# Substitutions in a minibinder against a Mop domain-containing protein

The target was a Mop domain-containing protein from Campylobacterota.

Target sequence: MNRITAAITGIDTVENLNIVQFNVQGDSLTMMSLDLGDTVRIGTVVKLAVKATNIAIGKDIGGSLSYANQLPVIVENIEEGVLLSAVTLRHLDTALEAIITADTLKKMDLHIGEKVTALIKASEIYIQEIIYE

Starting binder sequence: DEEAAVVSAILLAKVVVDDYLDERGYPPAMFDEVWEELKADPEFQEILEEARKGLKRPGESLAERFERLIRAILARRAR

Predicted complex (target, then binder):
Amino acid sequence: MNRITAAITGIDTVENLNIVQFNVQGDSLTMMSLDLGDTVRIGTVVKLAVKATNIAIGKDIGGSLSYANQLPVIVENIEEGVLLSAVTLRHLDTALEAIITADTLKKMDLHIGEKVTALIKASEIYIQEIIYE
Amino acid sequence: DEEAAVVSAILLAKVVVDDYLDERGYPPAMFDEVWEELKADPEFQEILEEARKGLKRPGESLAERFERLIRAILARRAR
Repeated sequence: MNRITAAITGIDTVENLNIVQFNVQGDSLTMMSLDLGDTVRIGTVVKLAVKATNIAIGKDIGGSLSYANQLPVIVENIEEGVLLSAVTLRHLDTALEAIITADTLKKMDLHIGEKVTALIKASEIYIQEIIYE
Repeated sequence: DEEAAVVSAILLAKVVVDDYLDERGYPPAMFDEVWEELKADPEFQEILEEARKGLKRPGESLAERFERLIRAILARRAR
């Protein structure tokens, strides 16, 4: 499970649907939530959670992607297993782990030091805890 | 190789913890706690050594073994 410290920069609400925007060291993230706590406001600092299997990696993407979250990252480490591989992705002070199939890793030809894009759906990020109100 | 087999078993365990707890609606903070308890279980290390040696247990997959350990952890935490 990955953790990302972020500050809330926007909340748009229609009925029980909340679209929440965050700042993560100058980049933005978006979360879709059907259940947003009463104490959450613009400026609230939170710890976001995202599963390692829900982080996709984009390399050499031409065109548009429907991922709301497209974070510029650097490949910091690669651990290759028989069927599964872990890729450590660095965004400034934050390290993310993406778990992908070993076959996909080989097909993508990823190398340590490459600039790639971490792709995360707005529905796959959630608030783990509030750090500062 | 032996290290690739161990890496694959560790990654499978991470996936199983996350999926098992997520499917059952456990809070996100509990994912790390269960992961740390799983890694500390003596049977977890046995599973990794079996994977390193290429050994297979008849009738039970690695994922099923990890799920059984997770259930035991959750049962202890509920007491």

All structures and outcomes described here were predicted by computation, and none was measured.

## Step 1: S8N and D22E

In binder helix 1, Ser8 grazed target Gly81, Val82, Leu83 and Leu84, while Asp22 formed a salt bridge with target Lys51. Prediction placed the variant above the starting design, and it became the parent sequence.

Asn8 packed against target Gly81 and Val82 and hydrogen-bonded to the backbone of Leu83 and Leu84, while Glu22 kept the salt bridge. The asparagine amide probably reached backbone groups that serine could not, although neither substitution was tested separately.

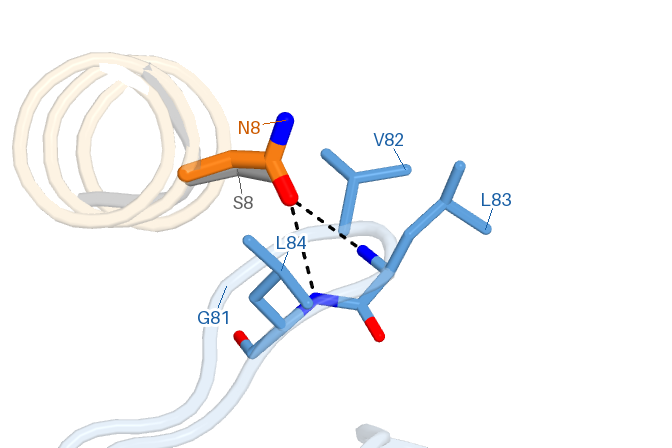
S8N beside target Gly81 to Leu84, with the old side chain gray, the new one orange and target residues blue. These views use one predicted model apiece and draw its polar contacts as dashes; the text goes by what most predictions agree on, which may be fewer bonds.

## Step 2: V7K, D18Y and D32E

Binder Val7 lay against target Glu79, Glu80 and Gly81, Asp18 touched target Lys51, and Asp32 paired with target Arg3. Introducing the three substitutions sharply lowered predicted affinity, and the parent sequence was retained.

No reliable pose emerged. A long lysine or bulky tyrosine may have fitted poorly, but the cause remained unresolved.

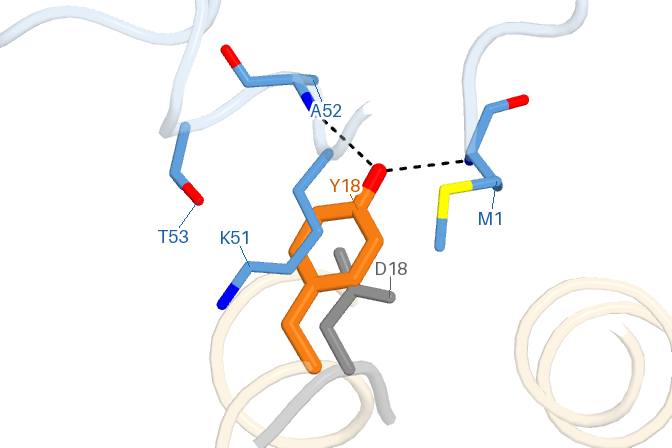
D18Y with target Met1, Lys51, Ala52 and Thr53.

## Step 3: E22S

Binder Glu22 formed a salt bridge with target Lys51. Taken alone, E22S was predicted to bind about as tightly as the parent sequence, which stayed in place.

Ser22 scarcely reached the lysine. The bridge therefore seemed dispensable, perhaps because binder Asp19 also paired with that residue.

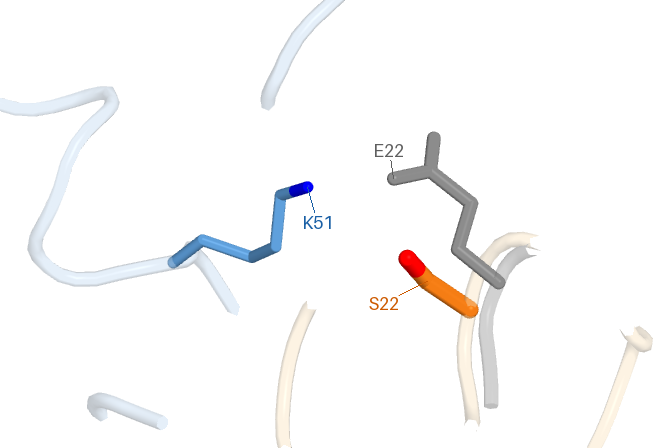
E22S with target Lys51.

## Step 4: V7I, A29E and A72G

Binder Val7 rested on target Glu79 to Gly81, and Ala29 in helix 2 touched target Gln128. Ala72, in helix 4, had no persistent target contact. Within the binder, these changes increased predicted affinity, and all three entered the parent sequence.

Ile7 met the same residues as valine, Glu29 only brushed target Gln128, and Gly72 made no lasting contact. Binder Pro28 gained a backbone hydrogen bond to target Arg3 and packing against Tyr126 and Gln128. Fuller packing by isoleucine was a plausible contributor, though this step did not isolate it.

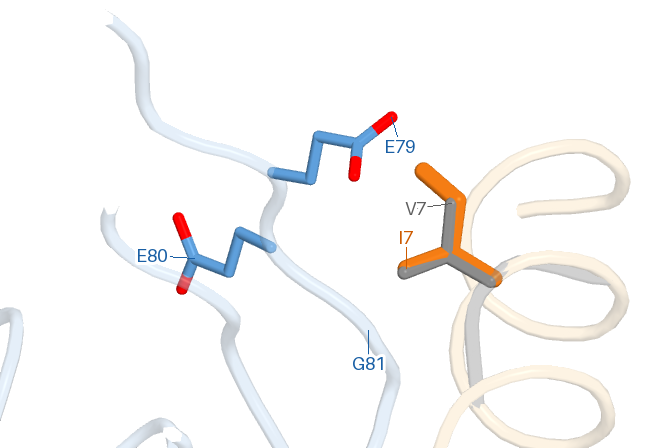
V7I with target Glu79, Glu80 and Gly81.

## Step 5: A4N and E29P

Binder Ala4 sat against target Gly81 and shared a backbone hydrogen bond with Val82, while binder Glu29 skimmed target Gln128. Prediction put the pair far below the parent sequence, and it was discarded.

Asn4 preserved the alanine's contacts and Pro29 packed against target Gln128, so the contacts did not explain the loss.

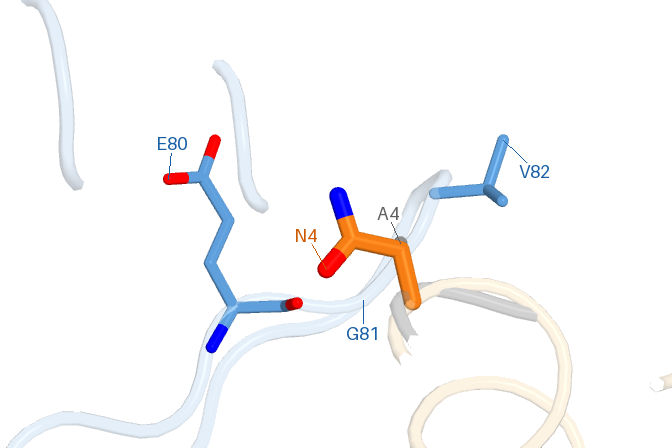
A4N with target Glu80, Gly81 and Val82.

## Step 6: A4V, V15L and D18E

Binder Ala4 adjoined target Gly81 and Val82, and Val15 touched target Ile99. Asp18 met target Lys51 and hydrogen-bonded to the backbone of target Met1. Introducing these substitutions greatly reduced computed affinity, and none was kept.

The binder could not be placed with confidence. Every replacement was larger than the original, suggesting crowding at one or more sites.

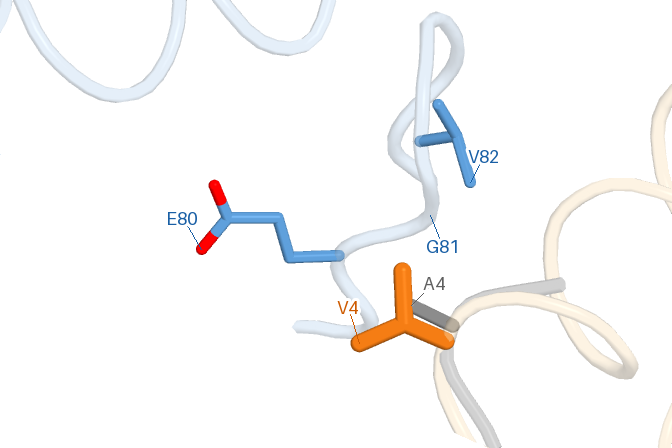
A4V with target Glu80, Gly81 and Val82.

## Step 7: N8A and L11E

Binder Asn8 hydrogen-bonded to the backbone of target Leu83 and Leu84, and Leu11 nestled against target Leu84, Ser85, Ala86 and Ile99. The double variant was expected to bind far less tightly than the parent sequence and was dropped.

Its pose was uncertain. Alanine lacks the hydrogen-bonding amide, and glutamate would bring charge into a largely nonpolar patch, so either could have been responsible.

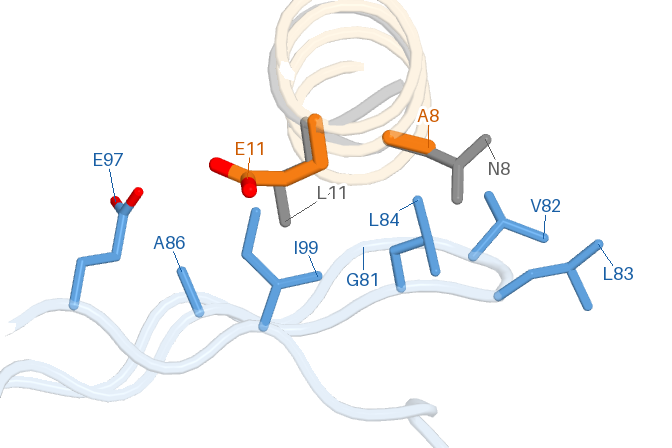
L11E and N8A laid onto the earlier design's pose, with target Gly81 to Leu84, Ala86, Glu97 and Ile99.

## Step 8: A4L, L12V and D18S

Binder Ala4 contacted target Gly81 and Val82, Leu12 grazed target Leu84, and Asp18 engaged target Met1 and Lys51. Together the changes decreased modelled affinity, leaving the parent sequence in place.

Leu4 packed against target Glu80 and Gly81 but lost the backbone bond to Val82. Ser18 lost the bond to target Met1, and Val12 remained marginal. Either missing hydrogen bond may have contributed.

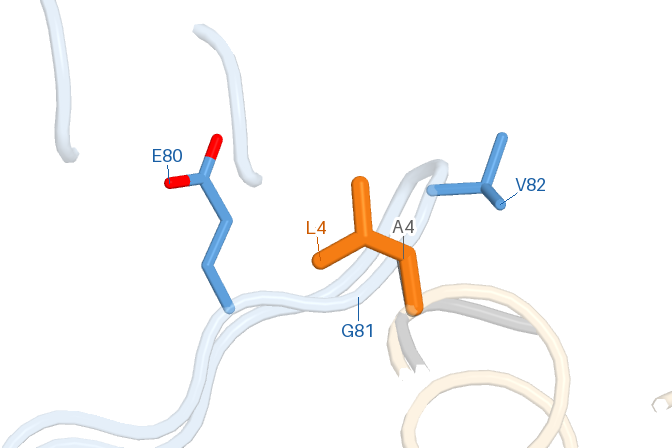
A4L with target Glu80, Gly81 and Val82.

## Step 9: I7A

Binder Ile7 covered target Glu79, Glu80 and Gly81. Computation placed I7A far below the parent sequence, so isoleucine stayed.

Ala7 reached only target Glu79. This single substitution suggested that packing across Glu80 and Gly81 was a major support of the interface.

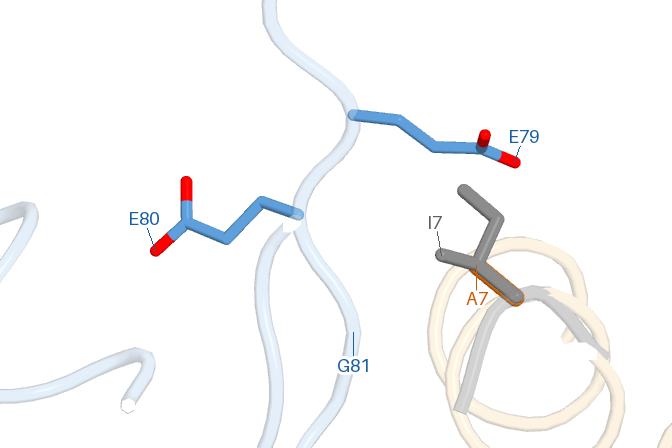
I7A with target Glu79, Glu80 and Gly81.

## Step 10: A4F, K14H and D18S

Binder Ala4 lay against target Gly81, Lys14 formed a salt bridge with target Glu97, and Asp18 contacted target Met1 and Lys51. Introducing the set lowered predicted affinity steeply, and it was rejected.

No dependable pose was found. Phenylalanine may have crowded the target loop, and a mostly neutral histidine would replace lysine's charge poorly.

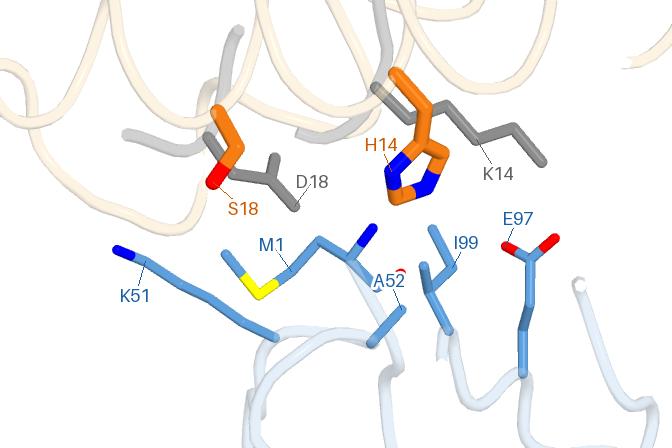
K14H and D18S with target Met1, Lys51, Ala52, Glu97 and Ile99.

## Step 11: A4V, L11A and K14R

Binder Ala4 touched target Gly81, Leu11 occupied the patch around target Leu84 and Ile99, and Lys14 paired with target Glu97. Taken as a whole, the variant was predicted to bind much more weakly, and the parent sequence stood.

Its placement was unresolved. Since arginine preserved the charge, lost bulk at position 11 or added bulk at position 4 seemed the likelier cause.

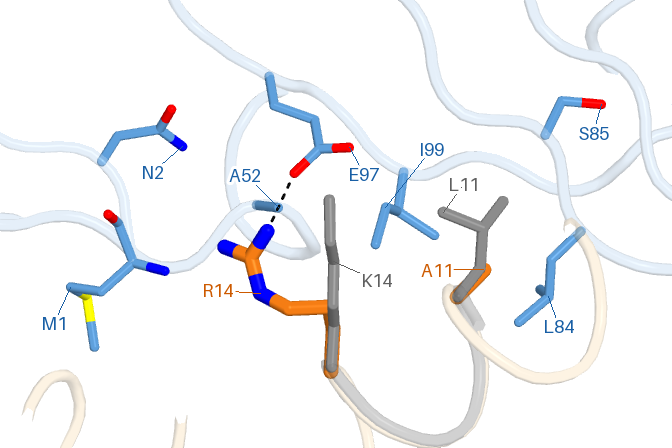
L11A and K14R with target residues including Leu84, Ser85, Glu97 and Ile99.

## Step 12: V15I and D32E

Binder Val15 touched target Ile99, and Asp32 formed a salt bridge with target Arg3. Within the binder, the changes left predicted affinity about the same, and they were not adopted.

Ile15 additionally reached target Thr53 and Leu84, and Glu32 kept the bridge, but binder Pro28 lost its backbone bond to target Arg3. These conservative substitutions were apparently tolerated, or their effects cancelled.

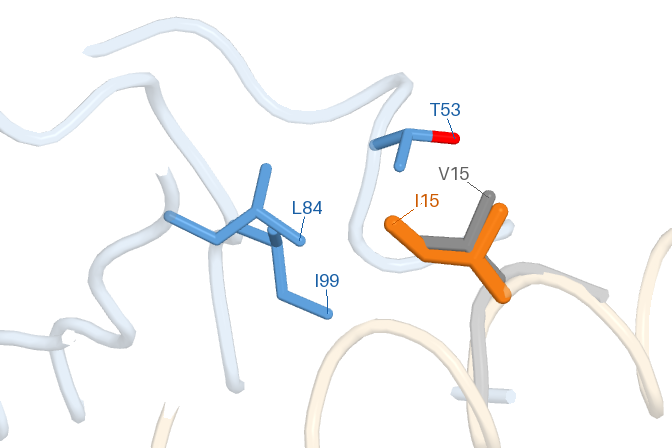
V15I with target Thr53, Leu84 and Ile99.

## Step 13: I7R and G72A

Binder Ile7 packed along target Glu79 to Gly81, whereas Gly72 had no stable partner on the target. Prediction ranked the variant far below the parent sequence, and it was set aside.

Arg7 hydrogen-bonded to the backbone of target Glu80 but packed only against Glu79, forming no salt bridge with either. Binder Pro28 also lost contact with target Tyr126. Reduced packing seemed a likelier cause than the restoration of Ala72.

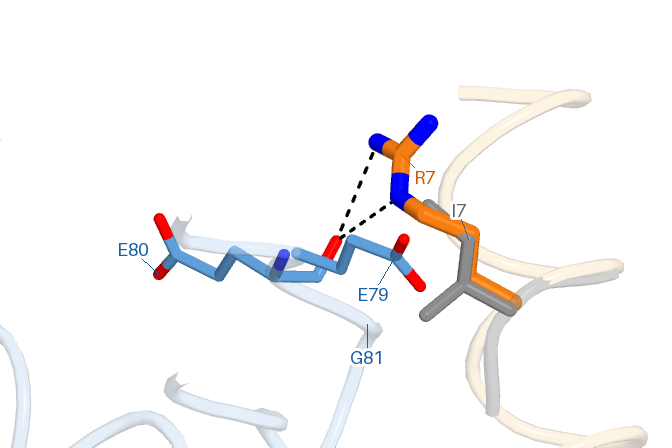
I7R with target Glu79, Glu80 and Gly81.

## Step 14: I7L

Binder Ile7, against target Glu79 to Gly81, was exchanged for its isomer. Introducing I7L lowered modelled affinity, and isoleucine was retained.

Leu7 touched the same residues. Elsewhere, binder Val15 gained target Thr53, but Asn8 lost target Gly81 and Pro28 lost target Tyr126. Moving the side-chain branch may have altered how the whole binder sat.

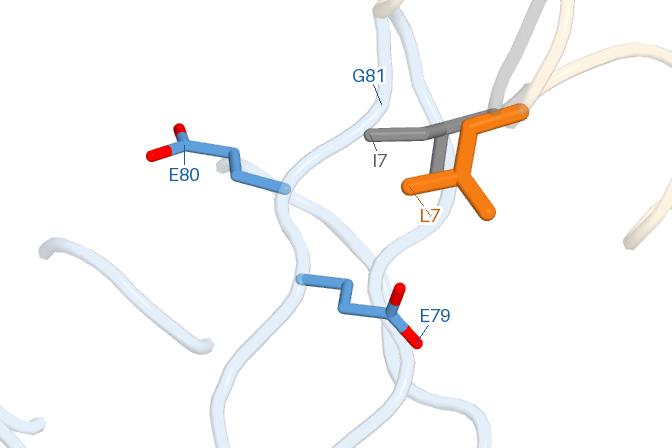
I7L with target Glu79, Glu80 and Gly81.

## Step 15: A4I

Binder Ala4 packed against target Gly81, with its backbone bonded to that of Val82. Taken alone, A4I was expected to bind far less tightly than the parent sequence and was not kept.

Ile4 touched both residues, but the hydrogen bond disappeared. Binder Ile7 also lost target Glu80, and Pro28 lost its bond to target Arg3. The bulkier side chain probably held the two backbones apart, consistent with the bond also lost by Leu4.

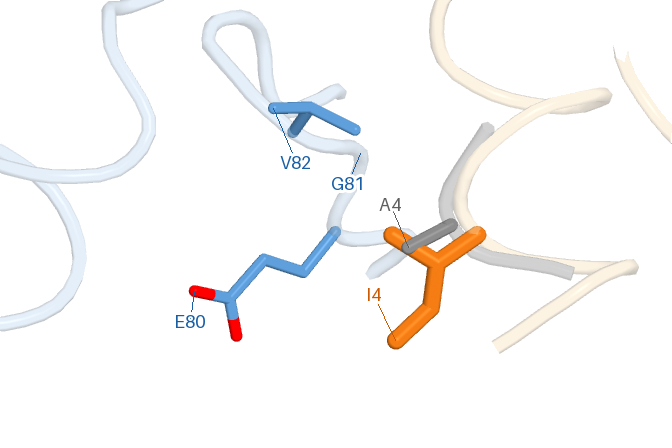
A4I with target Glu80, Gly81 and Val82.

## Step 16: A4I and L11V

Binder Ala4 met target Gly81 and Val82, while Leu11 contacted target Leu84 to Ala86 and Ile99. The combined change greatly decreased computed affinity and was discarded.

No trustworthy pose resulted. Valine may have been too short for the patch, but A4I had already caused a large predicted loss alone, leaving the effect of L11V unknown.

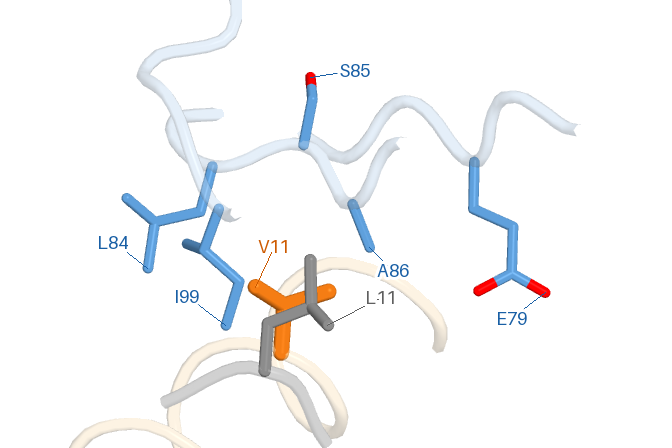
L11V with target Glu79, Leu84, Ser85, Ala86 and Ile99.

## Step 17: I7V, E22Q and E29Q

Binder Ile7 lay along target Glu79 to Gly81, Glu22 paired with target Lys51, and Glu29 brushed target Gln128. Computation placed the variant below the parent sequence, which was retained.

Val7 kept the same partners, Gln22 exchanged the salt bridge for a hydrogen bond, and Gln29 bonded to the backbone of target Gln128. Binder Pro28 lost its bond to target Arg3. Because E22S had been tolerated, the smaller residue at position 7 or the change at 29 seemed more likely responsible.

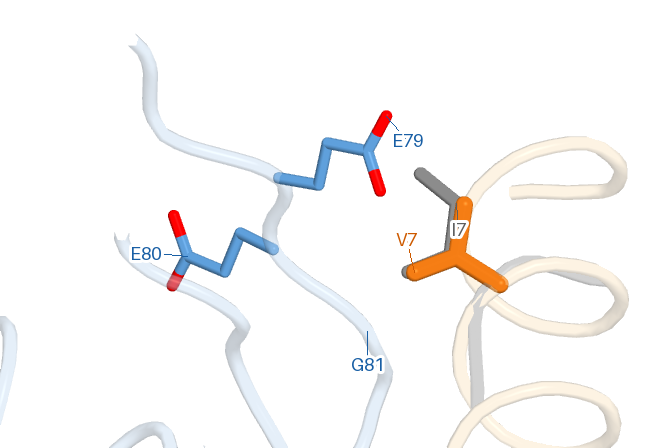
I7V with target Glu79, Glu80 and Gly81.

## Step 18: P28F

Binder Pro28 touched target Tyr126 and Gln128 and made a backbone hydrogen bond to target Arg3. Introducing P28F raised predicted affinity, and the variant became the parent sequence.

Phe28 kept those interactions and also reached target Met1 and Ala49. Its aromatic ring probably covered nonpolar surface beyond the reach of proline.

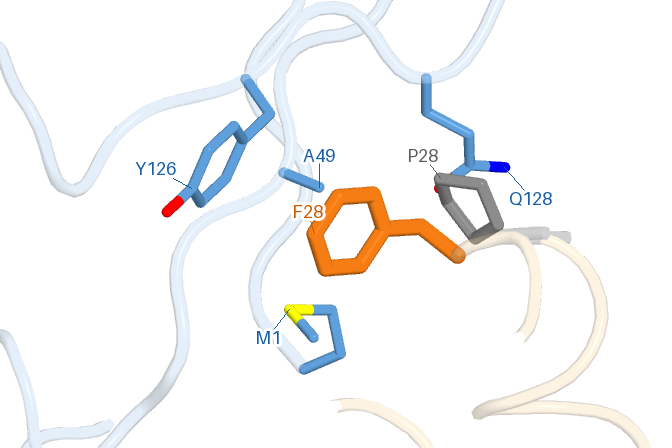
P28F with target Met1, Ala49, Tyr126 and Gln128.

## Step 19: K14A and D32E

Binder Lys14 and Asp32 formed salt bridges with target Glu97 and Arg3, respectively. The double variant was predicted to bind less tightly than the parent sequence and was not adopted.

Ala14 made no lasting contact, Glu32 touched target Arg3 without a bridge, and binder Phe28 lost its backbone bond to that arginine. The missing charge pairs probably mattered, though their contributions could not be separated.

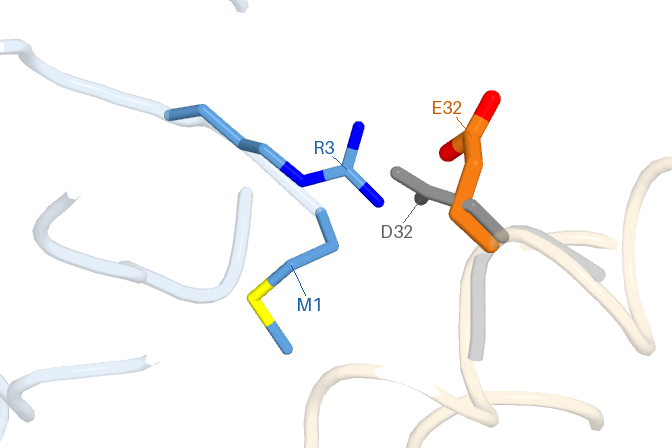
D32E with target Met1 and Arg3.

## The resulting design

The best design came from step 18 and carried V7I, S8N, D22E, P28F, A29E and A72G. It was predicted to bind far better than the starting design, with a confidently modelled interface.

Final binder sequence: DEEAAVINAILLAKVVVDDYLEERGYPFEMFDEVWEELKADPEFQEILEEARKGLKRPGESLAERFERLIRGILARRAR

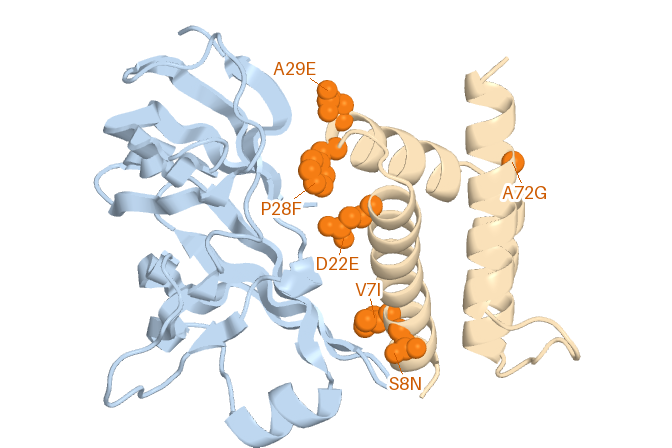
The final complex, with the target pale blue, the binder pale orange and side chains that differ from the start as orange spheres.

## What the target asked of a binder

The predictions favored a close fit between binder helix 1 and target Glu79 to Ala86. This meant a small alanine at position 4 to allow backbone pairing, isoleucine at 7 for packing, and asparagine at 8 for hydrogen bonds to the target backbone. Leucine at 11 covered the nonpolar patch around target Leu84 and Ile99, with valine or isoleucine alongside at 15. The evidence for positions 8, 11 and 15 came only from combined substitutions.

In helix 2, the predictions favored phenylalanine at 28, against target Met1, Ala49, Tyr126 and Gln128. Complementary charges completed the interface: binder Lys14 with target Glu97, Asp19 with target Lys51, and Asp32 with target Arg3. The further bridge from binder Glu22 appeared optional.

The clearest things to avoid were bulk at position 4 and a shortened, positively charged or differently branched side chain at 7. Every variant that replaced binder Leu11, Lys14 or Asp18 also fared worse in prediction, although always in company with other substitutions.